Target, calmodulin (CALM) from Mytilus: MEIKKVEDLTHEEVAEFRETFNFFDKDGDGTISVSEIRNVMRNIGQNPTEADVEAILTRYDGDGNGKLDFDEFLGMIVDKLNNPETELMNAFKLFDKDKNGFVSVDELRYIVTHLGDKMTDDEVQEMFDEADLNNDGQLNYEEFVVLMAS

Starting design, a 74-residue minibinder: PSRREIRREIRRLARRIIKSILFTALAFRIFREKKEKGESEEAIEEAADVVFYFLILYPMYFVRKIRAIKELNQ

Predicted structure:
Amino acid sequence: MEIKKVEDLTHEEVAEFRETFNFFDKDGDGTISVSEIRNVMRNIGQNPTEADVEAILTRYDGDGNGKLDFDEFLGMIVDKLNNPETELMNAFKLFDKDKNGFVSVDELRYIVTHLGDKMTDDEVQEMFDEADLNNDGQLNYEEFVVLMAS
Amino acid sequence: PSRREIRREIRRLARRIIKSILFTALAFRIFREKKEKGESEEAIEEAADVVFYFLILYPMYFVRKIRAIKELNQ
Repeated sequence: MEIKKVEDLTHEEVAEFRETFNFFDKDGDGTISVSEIRNVMRNIGQNPTEADVEAILTRYDGDGNGKLDFDEFLGMIVDKLNNPETELMNAFKLFDKDKNGFVSVDELRYIVTHLGDKMTDDEVQEMFDEADLNNDGQLNYEEFVVLMAS
Repeated sequence: PSRREIRREIRRLARRIIKSILFTALAFRIFREKKEKGESEEAIEEAADVVFYFLILYPMYFVRKIRAIKELNQ
């Protein structure tokens, strides 16, 4: 399997990733800071500490200064794109809290209702119905991948 | 592509943004629980990586997808 590198990206791909980077770099200083990531997480209803965000970024903050420049950001993206099945499996394993090979739709619904976001129970159920192929309220890995890809 | 097809694709992309928010929140909750329980640094880092994936990569995928759809509609 060929491993992609940053230099393998087309100019168009780099431009798209630049626009994404600029979304996070609100003050336009050429870096994404711990505080900017923290603010993004607050906008989606989370309340992380600075230490929480630092832990989330630890692998990708190579010089430990709490900031990501664009080259580091590209490296992160390419690394994740080279291992998409690994990333999905890691997510599945994390969400499978009982280690029984399934992610519970009821557990997901419980989390959503406790986030205070705008999703109704019907919207949540519709989303999970597309992936729950057996309609049993549980998602195996194949069904989880369908959910993520839909 | 018709306006119905464009509307359908926008709905799909909006739902993926909602999934990003949902799974970021879920992963972050599990990350915090593992820290409170004093689980290993490896277990905590694995949860942190999943938070990163849904917060950064999954929404970025949607932005790229939206642009591709708009270009088809020029």

The site is mostly helical, with hydrophobic patches bordered by charged residues. Binder helix 1 lies against target M41, I44, F95, V112 and M127, while helix 2 meets target F24, I56, M76, A91 and M148. Structures and outcomes here come from a computational model assessing predicted interfaces; none is measured.

The first candidate, E45->Q in helix 2, ranks better than the start. The glutamate has no steady contact, whereas the glutamine packs against target R59. A neutral amide may suit this spot beside the binder's acidic D49, though contacts also shift elsewhere. Q45 enters the working design.

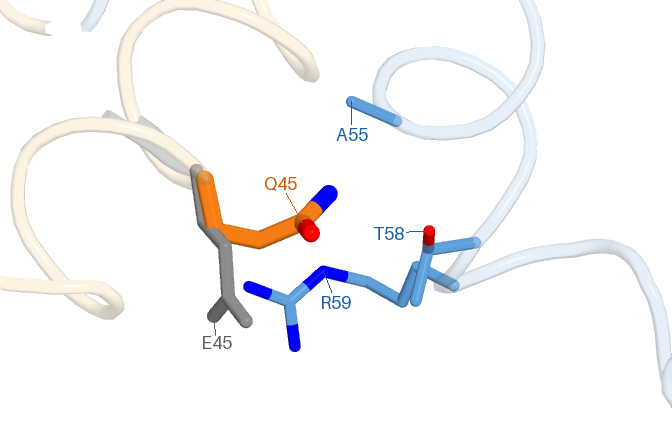
E45->Q near target A55, T58 and R59, with the old side chain gray, the new one orange and target residues blue. Each close-up shows one of several predicted models, with close polar atoms joined by dashes; the discussion ignores those that don't recur across predictions.

R15->K in helix 1 ranks about level with the working design. The arginine only grazes target S150, and the lysine forms a salt bridge with target E130. That gain may be offset as binder D49 and R67 each lose a polar contact. R15 stays.

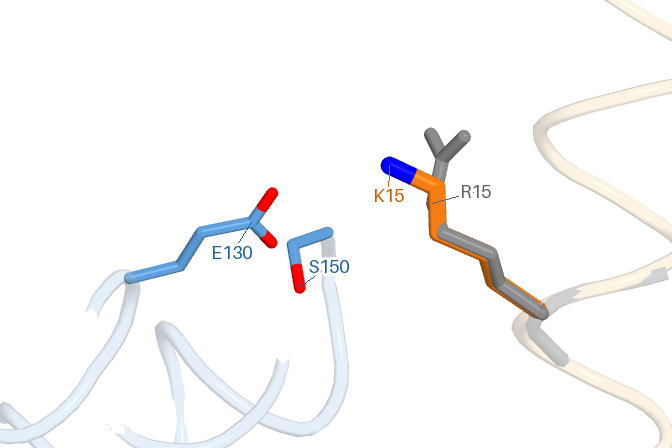
R15->K with target E130 and S150.

Together, A47->L and D49->E in helix 2 rank far worse. Leucine packs on target L94, as alanine did. The longer glutamate keeps the salt bridge to target R59 and adds one to K80, but loses the hydrogen bond to Y60 and approaches the negative E87. Helix 1 also loses some packing. Crowding or repulsion could be responsible, and both changes are dropped.

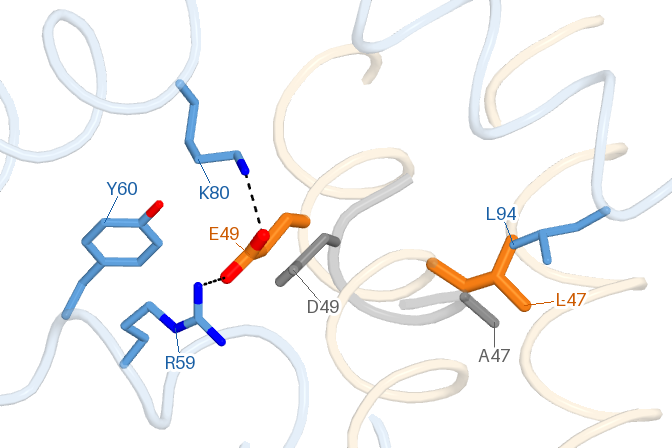
D49->E and A47->L with target R59, Y60, K80 and L94.

Pairing K19->Y in helix 1 with F52->L in helix 2 is predicted to be harmless. Tyrosine still packs on target M127, but exchanges the lysine's hydrogen bonds to L147 and S150 for one to E130. The smaller leucine keeps target I56, Y60 and M76 while losing L57. With no net gain, neither is kept.

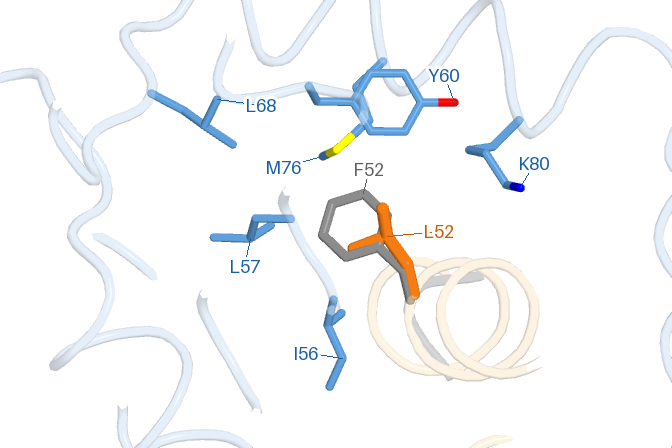
F52->L among target I56, L57, Y60, L68, M76 and K80.

With A25->S in helix 1, predicted affinity is essentially unchanged. Alanine sits at the fringe of target Q46, I111 and L115, and the serine hydroxyl adds a hydrogen bond to Q46. Such a bond may only replace one to water. A25 remains.

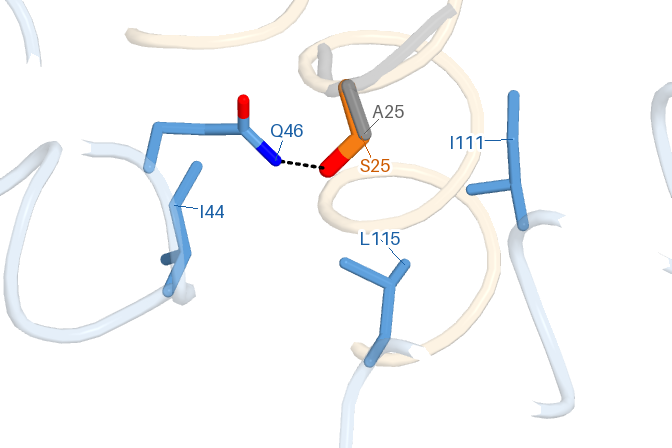
A25->S near target I44, Q46, I111 and L115.

The candidate carrying K35->V in helix 1 and R67->K in helix 2 ranks lower. Valine cannot replace the lysine's salt bridge to target D52 and has no steady partner. K67 packs on target A149, giving up the arginine's salt bridges to E12 and E19. Lost charge pairing is a plausible cost at either position, and the pair is set aside.

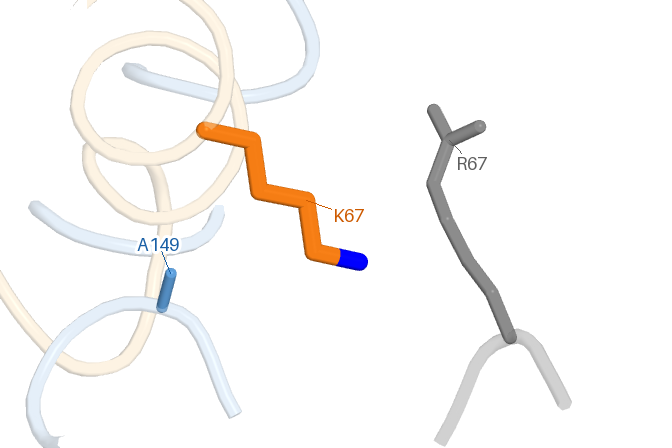
R67->K near target A149, with the old binder laid onto the new pose.

R16->L in helix 1 leaves the ranking about where it was. The arginine's hydrogen bond to the backbone of target A149 disappears, and leucine just brushes M148 and S150. That bond seems dispensable, but the change is not adopted.

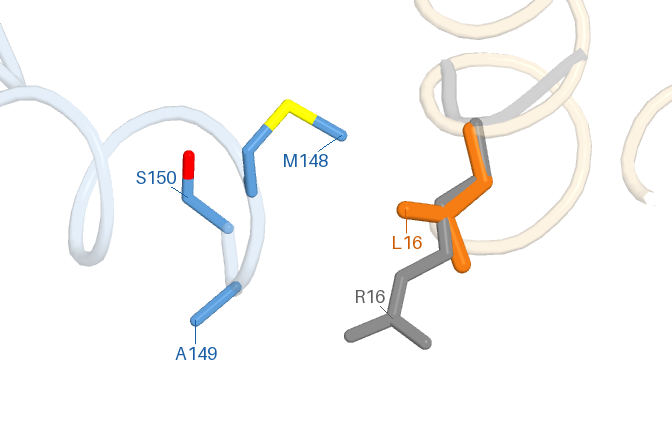
R16->L beside target M148, A149 and S150.

I56->V in helix 2 is also predicted to be harmless. Isoleucine packs on target M76, and valine, though smaller, touches F73 and I77 as well. Elsewhere, binder R32 loses its salt bridge to target D52. Either branched side chain appears to fit this hydrophobic patch, and the isoleucine stays.

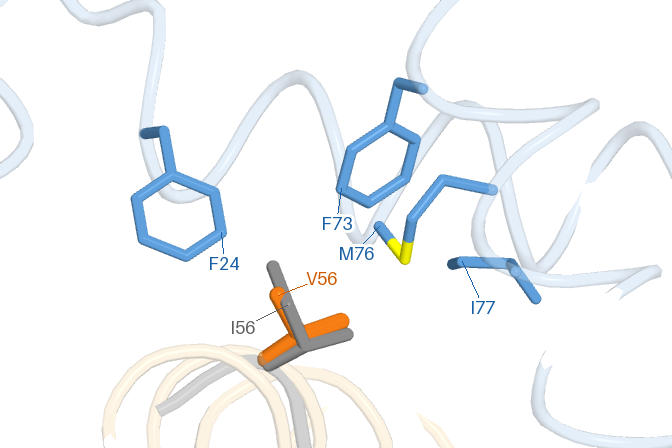
I56->V with target F24, F73, M76 and I77.

Combining R29->E in helix 1 with Y53->F in helix 2 makes little difference to the rank. R29 packs on target Y110 near the positive K97, while E29 sits near the negative E107, so one repulsion may simply replace another. F53 packs on target K80 and E87 just as tyrosine does, suggesting the hydroxyl adds little. Neither change is carried forward.

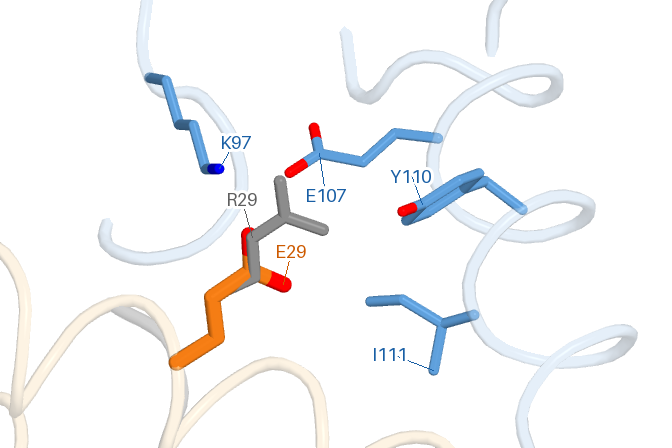
R29->E near target K97, E107, Y110 and I111.

For R32->Y in helix 1, predicted affinity is lower. Tyrosine packs on target D52 and hydrogen bonds to it, replacing the arginine's salt bridge. A positive charge may suit this acidic spot better. However, the I56->V candidate loses the same bridge harmlessly, so the ring's bulk or the accompanying shifts along helix 2 may also matter. R32 is retained.

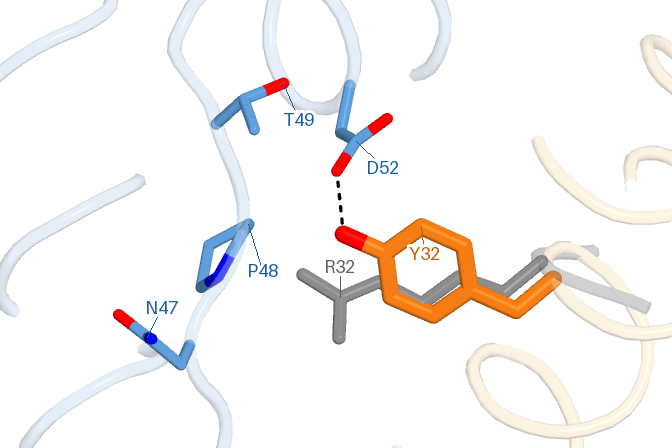
R32->Y with target N47, P48, T49 and D52.

L22->D in helix 1 with R64->N in helix 2 ranks far lower. The model cannot place this candidate reliably, so its contacts are unknown. In the working design, L22 nestles among target I111, V112, L115 and M127, and R64 forms a salt bridge with target E16. Burying a carboxylate in that hydrophobic patch is the likelier problem, but the two changes are not tested separately. Both are discarded.

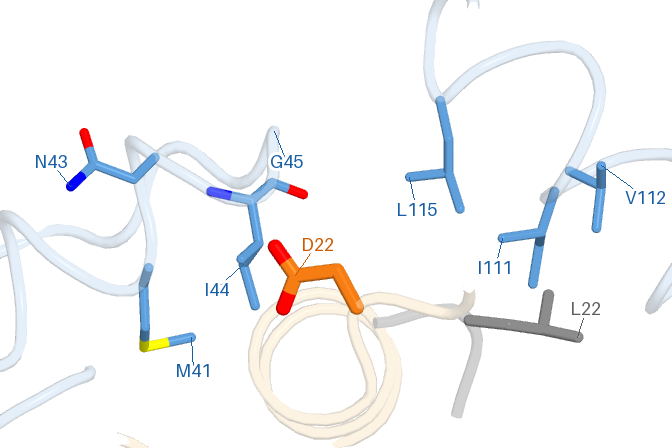
L22->D laid onto the earlier design's pose, with target residues including I44, I111, V112 and L115.

R16->Q in helix 1 plus P59->A in helix 2 is predicted to be helpful. Position 16 moves its hydrogen bond from the backbone of target A149 to that of S150. Alanine keeps the proline's packing on target F23 and F24 but loses T20. Nearby, binder L55 gains target F24 and V40, and binder I56 gains F73. Removing proline restores a backbone NH, which may let the helix seat more regularly, though no candidate isolates that effect. Both changes join Q45 in the working design.

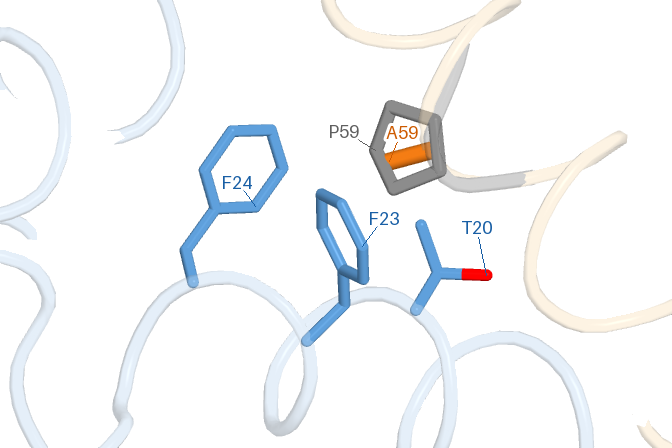
P59->A against target T20, F23 and F24.

F54->W and F62->K, both in helix 2, rank on a par with this working design. The larger tryptophan keeps target M148 and reaches L88 but loses A91 and F95, and helix 1 sheds some hydrophobic contacts. Lysine still packs on target F23, presumably through its carbon chain. Both phenylalanines stay.

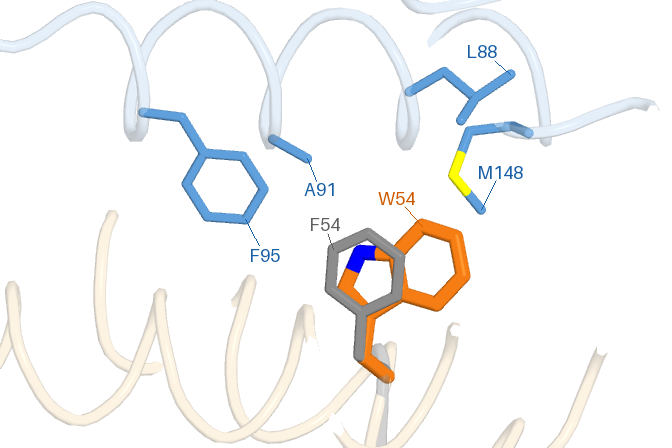
F54->W among target L88, A91, F95 and M148.

Predicted affinity holds steady with I18->R in helix 1. Isoleucine packs on target M119 and E123. Arginine keeps only M119 and forms no salt bridge with the nearby acid, which may explain why its charge brings no benefit. I18 is kept.

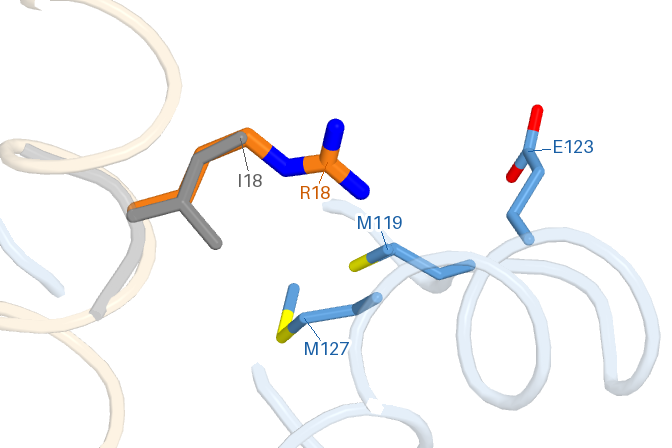
I18->R near target M119, E123 and M127.

L26->F in helix 1 ranks much the same as the working design. The ring preserves the leucine's contacts with target F95, E107 and I111 and adds L108. There seems to be room for it but no reward, so L26 remains.

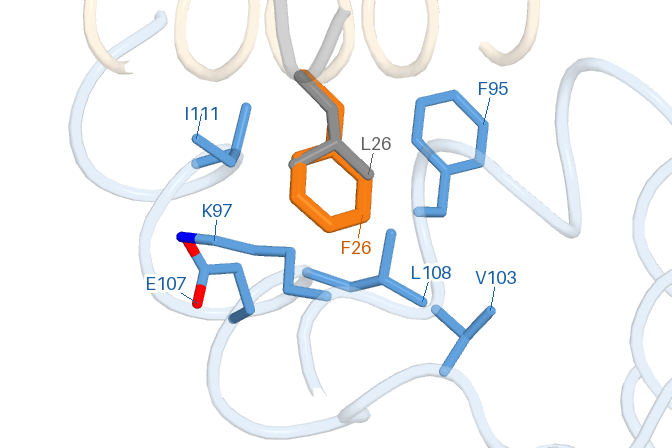
L26->F with target F95, K97, V103, E107, L108 and I111.

L26->F together with F52->L is predicted to be harmless. F26 adds target K97 and L108 to the leucine's contacts, while L52 holds target I56, Y60 and M76 but loses L57 and L68. Since L26->F alone is neutral, position 52 appears to tolerate the smaller side chain. Neither change is adopted.

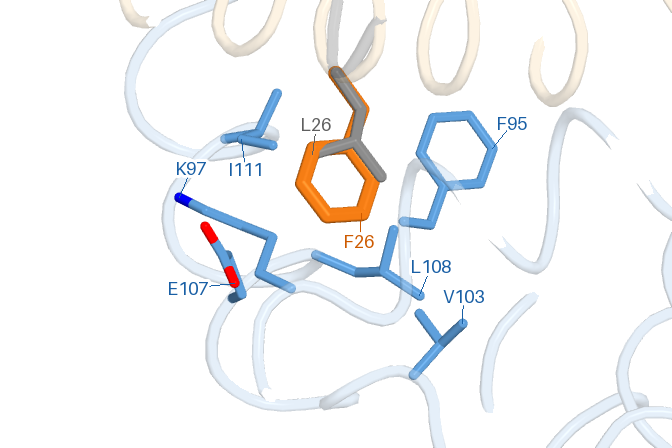
L26->F in the paired candidate, with target F95, K97, V103, E107, L108 and I111.

The best design carries R16->Q, E45->Q and P59->A. It ranks far better than the start, and its interface is predicted with confidence.

Final design: PSRREIRREIRRLARQIIKSILFTALAFRIFREKKEKGESEEAIQEAADVVFYFLILYAMYFVRKIRAIKELNQ

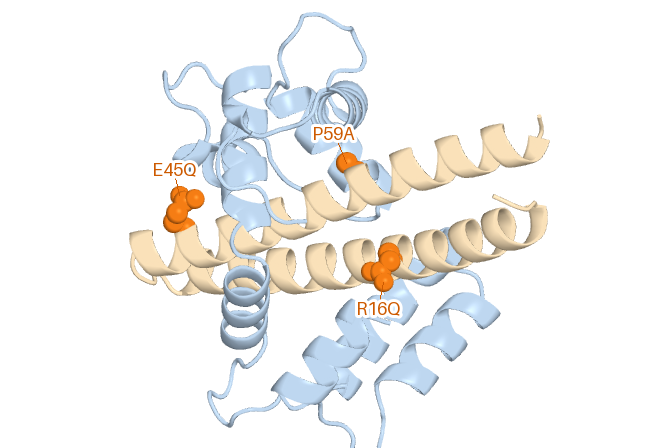
The final complex, with the target pale blue, the binder pale orange and side chains that differ from the start as orange spheres.

For this target, the predictions favor hydrophobic faces on both binder helices. In helix 1, L22, F23 and L26 cover the target patch around F95, L108 and I111, while F28 reaches target M41 and P48. In helix 2, positions 52, 54, 55 and 56 supply aliphatic or aromatic packing. Size is somewhat flexible, with phenylalanine tolerated at 26, leucine at 52 and valine at 56. Alanine at 59, facing target F23 and F24, is favored in combination with glutamine at 16.

Around this core, the predictions favor neutral glutamine at 45 and aspartate at 49 beside target R59. They also favor keeping binder R32 and K35 against target D52, and R64 and R67 against target E16 and E19. Tyrosine at 32 is best avoided. So, on the evidence of paired changes only, are an acid at 22 with asparagine at 64, larger side chains at 47 and 49, and valine at 35 with lysine at 67. An extra hydrogen bond or salt bridge does not by itself ensure higher predicted affinity.